Substitutions in a minibinder designed against a Burkholderia RimI-like enzyme

The target was the ribosomal protein S18 acetylase RimI-like enzyme from Burkholderia.

Target sequence: MNRSIVHDTPNPLIVHARTIPACTEHLDYFFGLYRGLLSGYFRQTLGWDDTFRRAAFRLSYPIDRCIAIVVESDDPCGVLVTQPHGDKAIEIALLLIDPAFQCKGIGMQVLQQVCDVASDSRLDVRLQTFRLNERASRFYRRHGFEIVDEDENYLFFCKRYIKTSA

Starting minibinder sequence: MTRAEELFKKIEKLLKEIKESGVNSGTRKRLYEIVEALNELMDISLSDPEAKKLYKKISKRVKSQFKEQFKNDKDFKKYEYEFPF

In silico complex, binder last:
């Protein structure tokens, strides 16, 4: 659904991001990230009611589709949700990095992993971000995404897979 | 009638109303009510196998109906990214 910007700036002390399946105990943490990173954009666009947005979050991002982003321990520092977008693309439905872990290249590494897997499967990668979230837009453009559609609240991005010459 | 059965029937009624009425001034409220009802039914389903069956059945129906309506009705499409369907 919505993406927060990942505030990654290259850092010479590089950590290695890994992904593991999420579990039910992660739900409150993930919603906390969602609220902390996106509620400002929601308030300026679609509105934010905490009870409703928690309900909507649980329905949009069922825990069995959530992937925990981890670095040194198995304690999560972020969340990734992907889903099919037709037969020819994968959508990044959610990619959030804990502010305490931002600017360490974690979001860039996870985004690259998703894009590499998608490209190996001949799938484009799609996502959307709030128009107001200029930092997210710059982040995705820097990583090869281009705007393919927009509405009053969102920009829709696509990164096409890299064809291998025969 | 159990609470889970009440929620199931409430969602069915809301789905029918949205399908029959098209987009109007009450559409957004009905969508909100569906989200709230689905969430409560999901909570009940965590500990009640019959509620879990109802939840799976109705949530599949909600997603199928709204996927079709979002695709085919431009007045309805504006809700596509506001609601978790």
């Amino acid at each position: 659904m919505n993406r927060s910007i990942v505030h990654d700036t290259p850092n010479p002390l590089i950590v290695h991001a890994r992904t593991i399946p999420a579990c039910t105990e992660h739900l409150d943490y993930f919603f906390g990230l969602y609220r902390g990173l996106l509620s400002g954009y929601f308030r300026q666009t679609l509105g934010w009611d905490d009870t409703f947005r928690r309900a909507a979050f649980r329905l949009s991002y069922p825990i069995d589709r959530c992937i925990a982003i981890v670095v040194e321990s198995d304690d999560p520092c972020g969340v990734l949700v992907t889903q099919p977008h037709g037969d020819k693309a994968i959508e990044i439905a959610l990619l959030l990095i804990d502010p305490a872990f931002q600017c360490k290249g974690i979001g860039m590494q996870v985004l690259q992993q998703v894009c590499d897997v998608a490209s190996d499967s001949r799938l484009d990668v799609r996502l959307q971000t709030f128009r107001l979230n200029e930092r997210a837009s710059r982040f995705y453009r820097r990583h090869g995404f281009e705007i393919v559609d927009e509405d009053e609240n969102y920009l829709f991005f696509c990164k096409r897979y890299i064809k291998t010459s025969a | 009638m159990t609470r889970a059965e009440e929620l199931f029937k409430k969602i069915e009624k809301l789905l029918k109303e949205i399908k029959e009425s098209g987009v109007n001034s009450g559409t957004r409220k009905r969508l909100y009510e569906i989200v709230e009802a689905l969430n409560e039914l999901m909570d009940i389903s965590l500990s009640d196998p019959e509620a879990k069956k109802l939840y799976k059945k109705i949530s599949k129906r909600v997603k199928s109906q709204f996927k079709e309506q979002f695709k085919n009705d431009k007045d309805f499409k504006k809700y596509e990214y506001e609601f978790p369907f």

All structures and binding outcomes described here were computed, and none was measured.

(1) p.Tyr32Met/p.Val35Trp. In binder helix 2, Tyr32 had packed against target Phe52, and Val35 against target Phe52, Ala55 and Leu59. The variant ranked lower than the parent sequence, here the starting design. Both new residues kept the old contacts, with Met32 also reaching target Thr51 and Trp35 target Ala56. These wider contacts did not explain the decline.

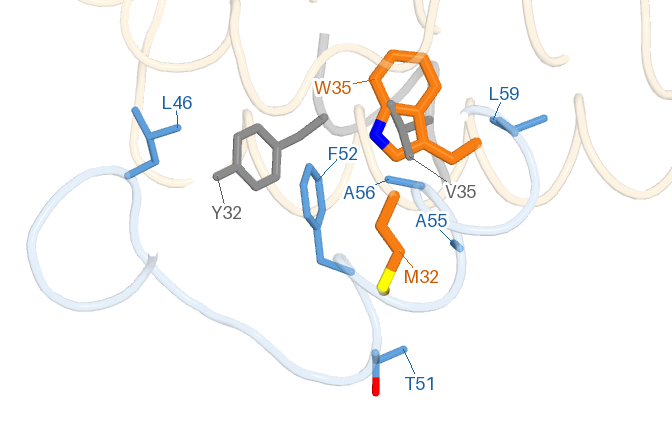
Binder p.Tyr32Met/p.Val35Trp near target Thr51, Phe52, Ala55, Ala56 and Leu59, with old side chains gray, new ones orange and target residues blue. The close-ups each come from a single predicted structure, whose polar contacts are dashed; a bond that most other predictions lack is treated as absent in the text.

(2) p.Asn39Glu/p.Asp73Asn/p.Glu82Leu. Binder Asn39, in helix 2, had lain against target Ala55 and Arg58, hydrogen-bonding to the latter. Asp73, in a loop, had no consistent target contact, and Glu82, in helix 4, grazed target Leu46 and Arg53. The combination was expected to hurt binding. The binder could not be placed reliably, leaving the cause unresolved.

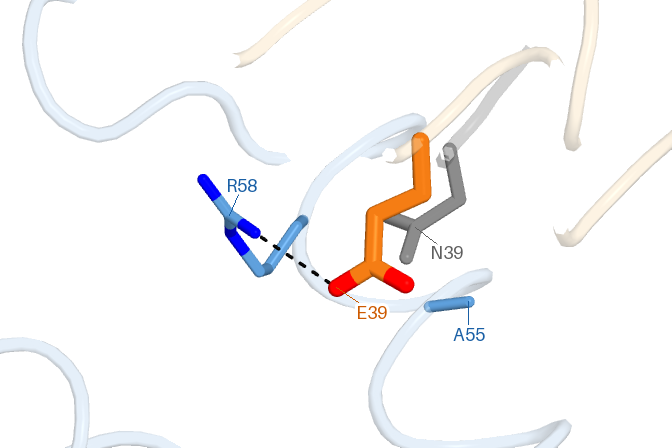
Binder p.Asn39Glu beside target Ala55 and Arg58.

(3) p.Asn39Glu/p.Asp43Trp. Both helix 2 residues had engaged target Arg58, Asn39 through a hydrogen bond and Asp43 through a salt bridge. This variant came out far behind in the prediction. No dependable pose emerged, but tryptophan cannot form a salt bridge, so losing that charge pair was a plausible cause.

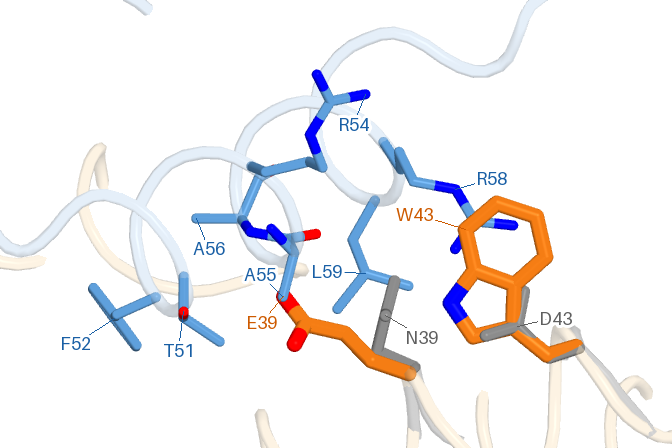
Binder p.Asn39Glu/p.Asp43Trp laid onto the parent pose, near target Ala55, Arg58 and Leu59.

(4) p.Tyr81Ser/p.Glu82Leu. In binder helix 4, Tyr81 had rested on target Met1, Tyr154 and Phe156, while Glu82 only brushed target Leu46 and Arg53. The pair was predicted to boost binding, and the variant became the parent sequence. Ser81 hydrogen-bonded to target Arg53, and Leu82 packed against target Phe52 and Arg53. Binder Leu31 also met target Phe52, although binder Pro84 left target Ala56. A small polar residue beside a hydrophobic one probably suited this mixed surface, but their contributions were not separated.

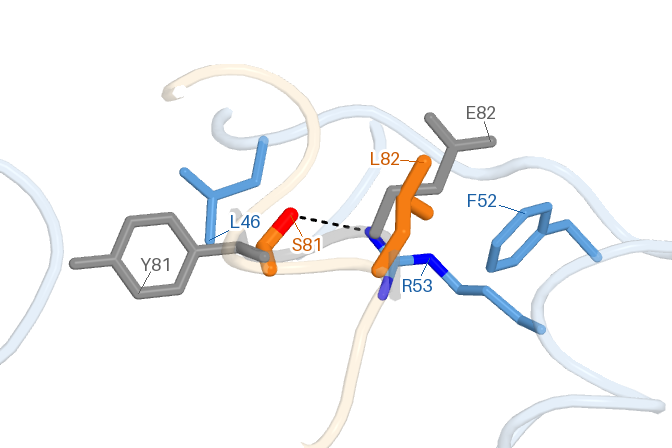
Binder p.Tyr81Ser/p.Glu82Leu near target Leu46, Phe52 and Arg53, with the old binder laid onto the new pose.

(5) p.Tyr32His/p.Ser81Gln. Binder Tyr32 now covered target Thr51, Phe52 and Ala55, and Ser81 hydrogen-bonded to target Arg53. The substitutions were expected to reduce affinity sharply. His32 retained only Phe52, while Gln81 lost the hydrogen bond and merely skimmed target Ser60 and Gln128. The smaller, more polar ring, the longer side chain at 81, or both may have fitted poorly.

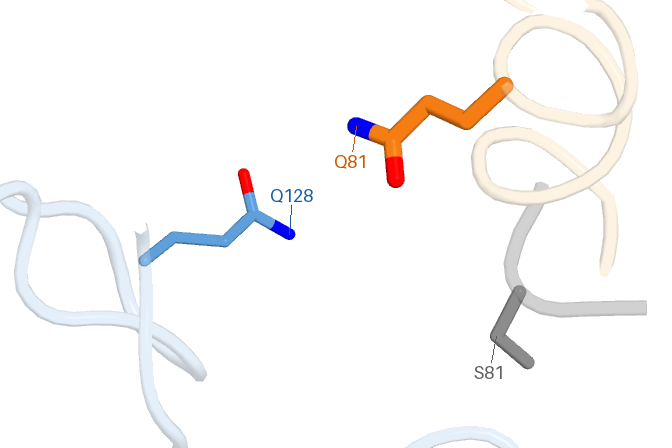
Binder p.Ser81Gln near target Gln128, with the old binder laid onto the new pose.

(6) p.Glu36Lys/p.Pro84Ile. Binder Glu36, in helix 2, had grazed target Ala55, and Pro84, in the terminal loop, lay on target Leu59 and Ser60. The variant ranked much lower. Lys36 found no lasting partner, and Ile84 kept only Ser60. Binder Asn39 gained a hydrogen bond to target Arg58, but binder Arg28 lost its salt bridge to target Asp49, and helix 2 lost packing on target Phe52 and Ala55. The charge reversal or the loss of proline's rigidity may have loosened the fit.

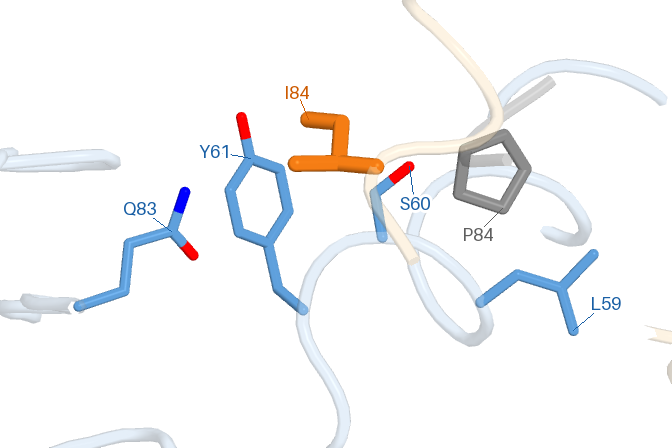
Binder p.Pro84Ile near target Leu59, Ser60 and Tyr61.

(7) p.Met42Glu/p.Asp43Phe. In binder helix 2, Met42 had packed against target Arg58 and Leu59, next to the salt bridge from Asp43 to that arginine. Predicted binding was greatly diminished. The pose was uncertain, but the changes would have put a charge beside a hydrophobic residue and removed an established charge pair.

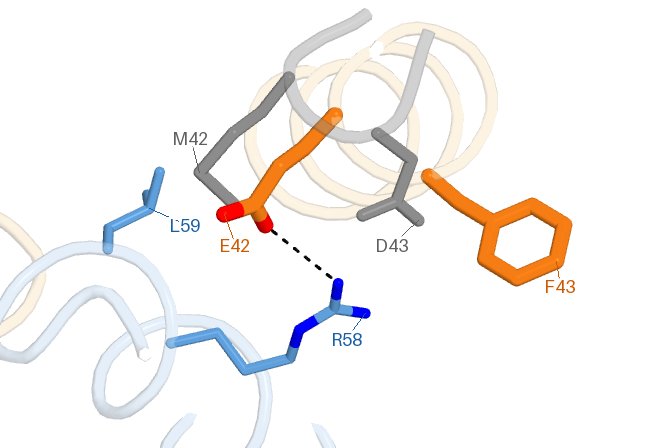
Binder p.Met42Glu/p.Asp43Phe beside target Arg58 and Leu59.

(8) p.Leu38Phe/p.Tyr55Trp. Binder Leu38, in helix 2, had rested on target Leu59, which binder Tyr55, in helix 3, touched only lightly. The prediction put this variant far behind. No trustworthy pose was obtained, though the larger side chains may have crowded the space around target Leu59.

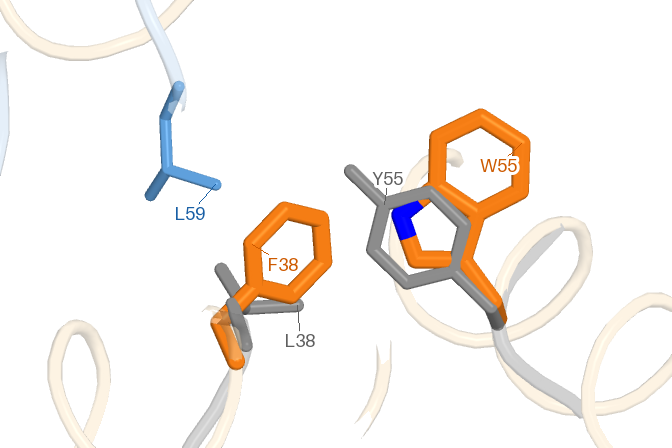
Binder p.Leu38Phe/p.Tyr55Trp laid onto the parent pose, near target Leu59.

(9) p.Leu31Ile/p.Asp43Tyr. Binder Leu31, in helix 2, had contacted target Phe52, and Asp43 paired with target Arg58. These substitutions were expected to hurt binding badly. The binder's placement was unreliable. An aromatic residue had again displaced the acid at 43, suggesting that its charge mattered, although the branched Ile31 could also have contributed.

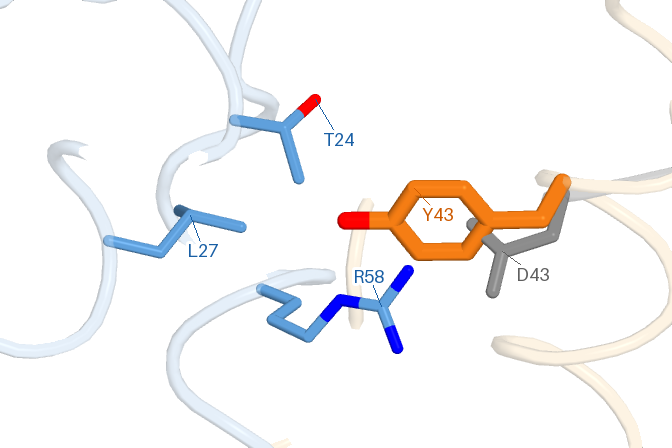
Binder p.Asp43Tyr laid onto the parent pose, near target Thr24, Leu27 and Arg58.

(10) p.Tyr32His/p.Ser81Trp. Binder Tyr32 had spanned target Thr51, Phe52 and Ala55, while Ser81 bonded to target Arg53. The variant ranked far below the parent sequence and yielded no credible pose. Tryptophan may have been too large for the serine's site, but His32, shared with variant 5, could equally have been responsible.

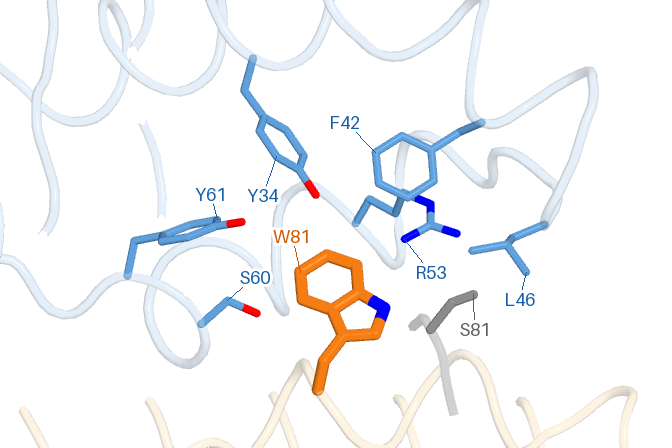
Binder p.Ser81Trp laid onto the parent pose, near target Phe42, Leu46 and Arg53.

(11) p.Ser64Ala/p.Phe76Met. Neither Ser64, in binder helix 3, nor Phe76, in helix 4, had made sustained contact with the target. The variant came out ahead in the prediction and became the parent sequence. The new residues also stayed off the target, so contacts did not explain the gain. Alanine and methionine both favor helices and might have steadied the binder's fold.

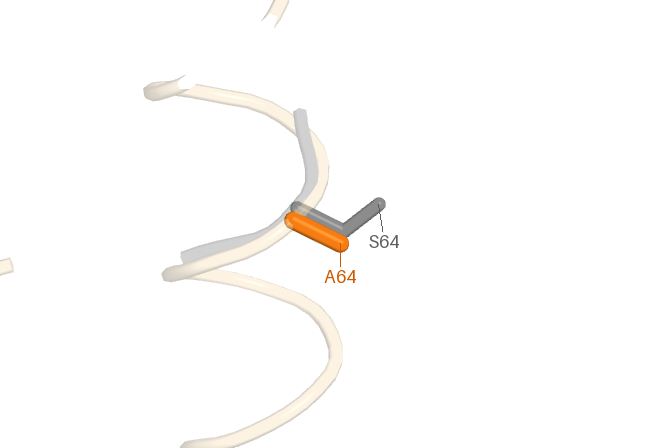
Binder p.Ser64Ala, with no target residue close enough to be drawn.

(12) p.Glu33Lys/p.Asp73Asn/p.Ser81Tyr. Binder Glu33, in helix 2, and Asp73 had no regular target partners. Ser81 lay against target Leu46 and made both backbone and side-chain hydrogen bonds to target Arg53. A large reduction in affinity was expected. Tyr81 packed on target Phe52 and Arg53 without those bonds, and binder Leu82 lost its contact with that arginine. This was consistent with a preference for serine at 81, although Lys33 and Asn73, still off the target, also made the binder less negative.

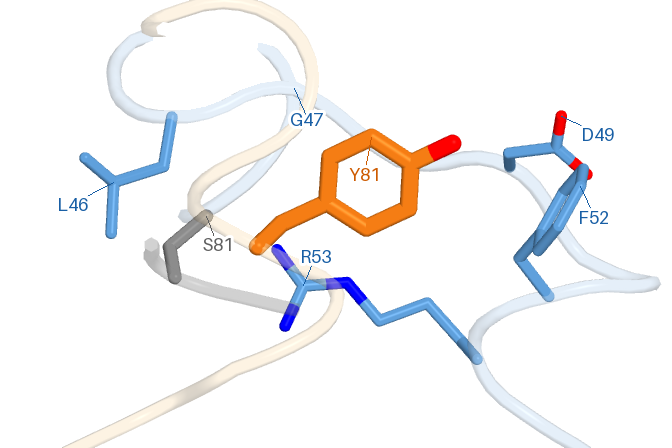
Binder p.Ser81Tyr near target Leu46, Phe52 and Arg53.

(13) p.Tyr55Ala/p.Phe83Leu. Binder Tyr55 had brushed target Leu59, and Phe83, in the terminal loop, packed against target Phe52. The pair was predicted to diminish binding greatly. Leu83 still met Phe52, but Ala55 of the binder made no stable target contact and the pose moved. Binder Val35 and Asn39 reached target Thr51, while Val35 and Tyr32 left target Ala55. Shrinking the aromatic side chains may have removed support for the original arrangement.

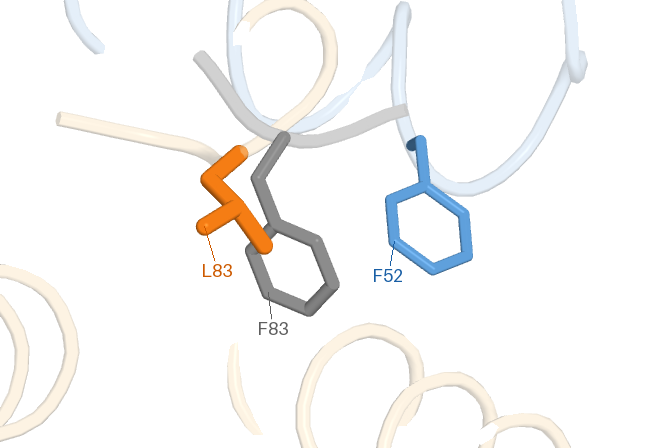
Binder p.Phe83Leu beside target Phe52, with the old binder laid onto the new pose.

(14) p.Val23Ala/p.Asn39Glu. Binder Val23, in a loop, had no persistent target contact. Asn39 hydrogen-bonded to the backbone of target Ala55 and packed against target Leu59. The variant ranked lower. Glu39 formed a salt bridge with target Arg58, but the binder shifted, its Arg28 losing target Asp49 and Phe52 and its Leu31 losing Phe52. Binder Glu36 also approached target Asp49, and this repulsion, with the lost contacts, may have outweighed the new bridge.

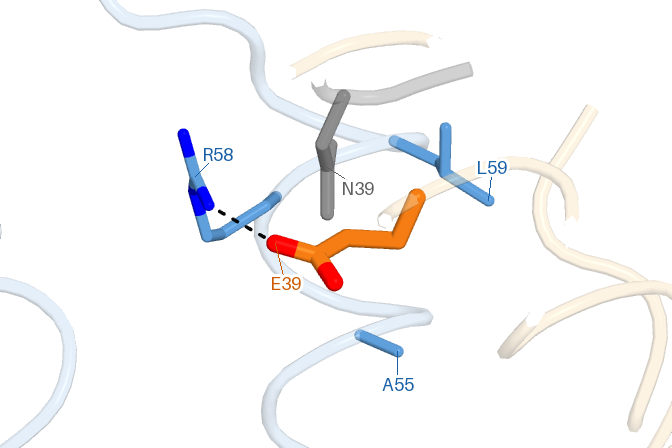
Binder p.Asn39Glu near target Ala55, Arg58 and Leu59.

(15) p.Glu36Tyr/p.Asn39Glu/p.Tyr55Phe. Binder Glu36 had lacked a steady partner, Asn39 contacted target Ala55 and Leu59, and Tyr55 grazed that leucine. The combination was expected to enhance affinity and became the parent sequence. Tyr36 packed on target Thr51, Phe52 and Ala55 and hydrogen-bonded to the Phe52 backbone. Glu39 paired with target Arg58, and Phe55 settled against target Leu59. The pose shifted with the same losses as in variant 14, but binder Arg28 now bonded to the backbone of target Leu46, and binder Lys77 paired with target Asp151. Replacing the acid at 36 with a ring may have made the shift favorable, although no substitution was tested alone.

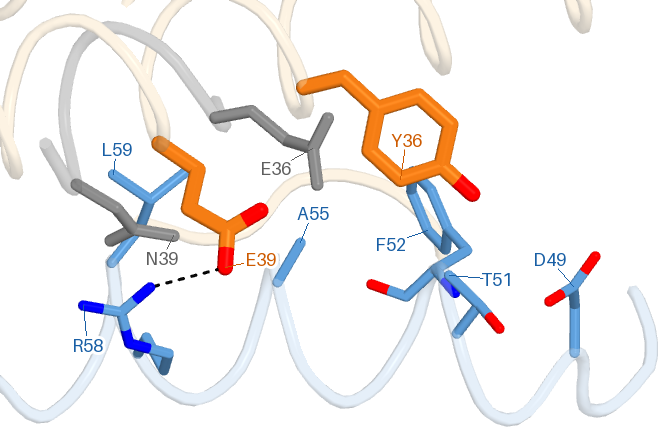
Binder p.Glu36Tyr/p.Asn39Glu near target Asp49, Thr51, Phe52, Ala55 and Arg58.

(16) p.Glu39Asp/p.Asp43Glu/p.Phe55Leu. Binder Glu39 and Asp43 had each formed a salt bridge with target Arg58, and Phe55 packed against target Leu59. The variant fell far behind in the prediction. Both bridges survived, but Leu55 no longer held Leu59, and binder Arg28, Lys77 and Tyr79 lost their contacts with target Leu46 or Asp151. The missing ring or the altered lengths of the acids may have disturbed the wider interface.

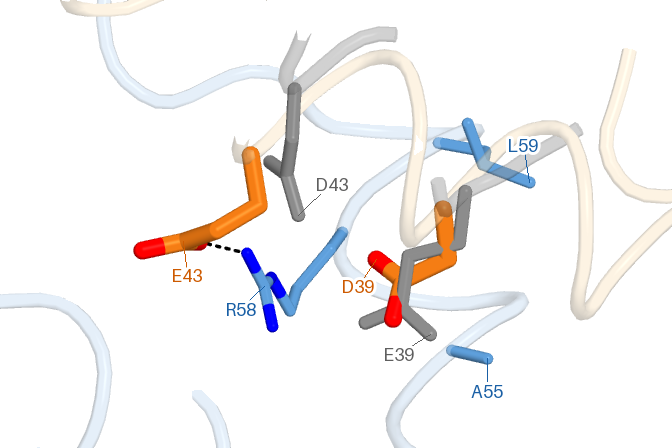
Binder p.Glu39Asp/p.Asp43Glu near target Ala55, Arg58 and Leu59.

Variant 15 was the best design overall and ranked far higher than the start, with a confidently predicted interface. It carried p.Glu36Tyr/p.Asn39Glu/p.Tyr55Phe/p.Ser64Ala/p.Phe76Met/p.Tyr81Ser/p.Glu82Leu.

Final minibinder sequence: MTRAEELFKKIEKLLKEIKESGVNSGTRKRLYEIVYALEELMDISLSDPEAKKLFKKISKRVKAQFKEQFKNDKDMKKYESLFPF

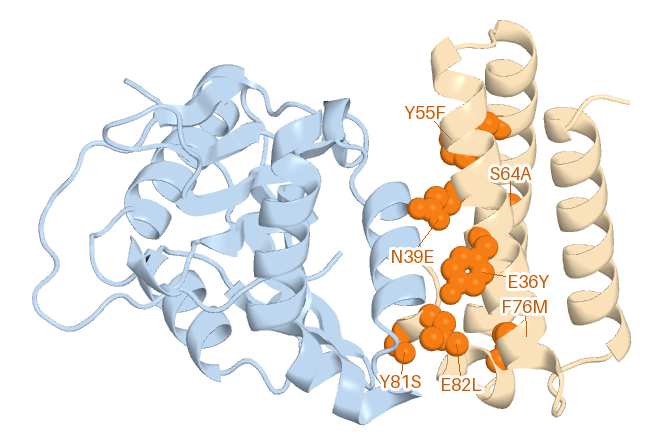
The final complex, with the target pale blue, the binder pale orange and side chains differing from the start shown as orange spheres.

The predictions favored hydrophobic cover along the target helix bearing Phe52, Ala55, Ala56 and Leu59. Binder Tyr32, Val35, Tyr36 and Leu82 gathered around target Phe52, while binder Leu38, Met42, Phe55 and Pro84 covered target Leu59. Target Arg58 was best served by acids, glutamate at binder position 39 and aspartate at 43, although Glu39 came out ahead only alongside Tyr36 and Phe55. Position 81 favored a small polar residue, with serine hydrogen-bonding to target Thr45 and Arg53 in the final model. At the margins, binder Arg28 and Tyr79 held target Leu46, and binder Lys77 paired with target Asp151.

The predictions disfavored variants with aromatic residues at binder position 43, histidine at 32, larger residues at 81, or tryptophan or a nonaromatic residue at 55. An acid at 36 also appeared unsuitable once the pose brought it near target Asp49. Because substitutions were always made together, each of these preferences remained an inference.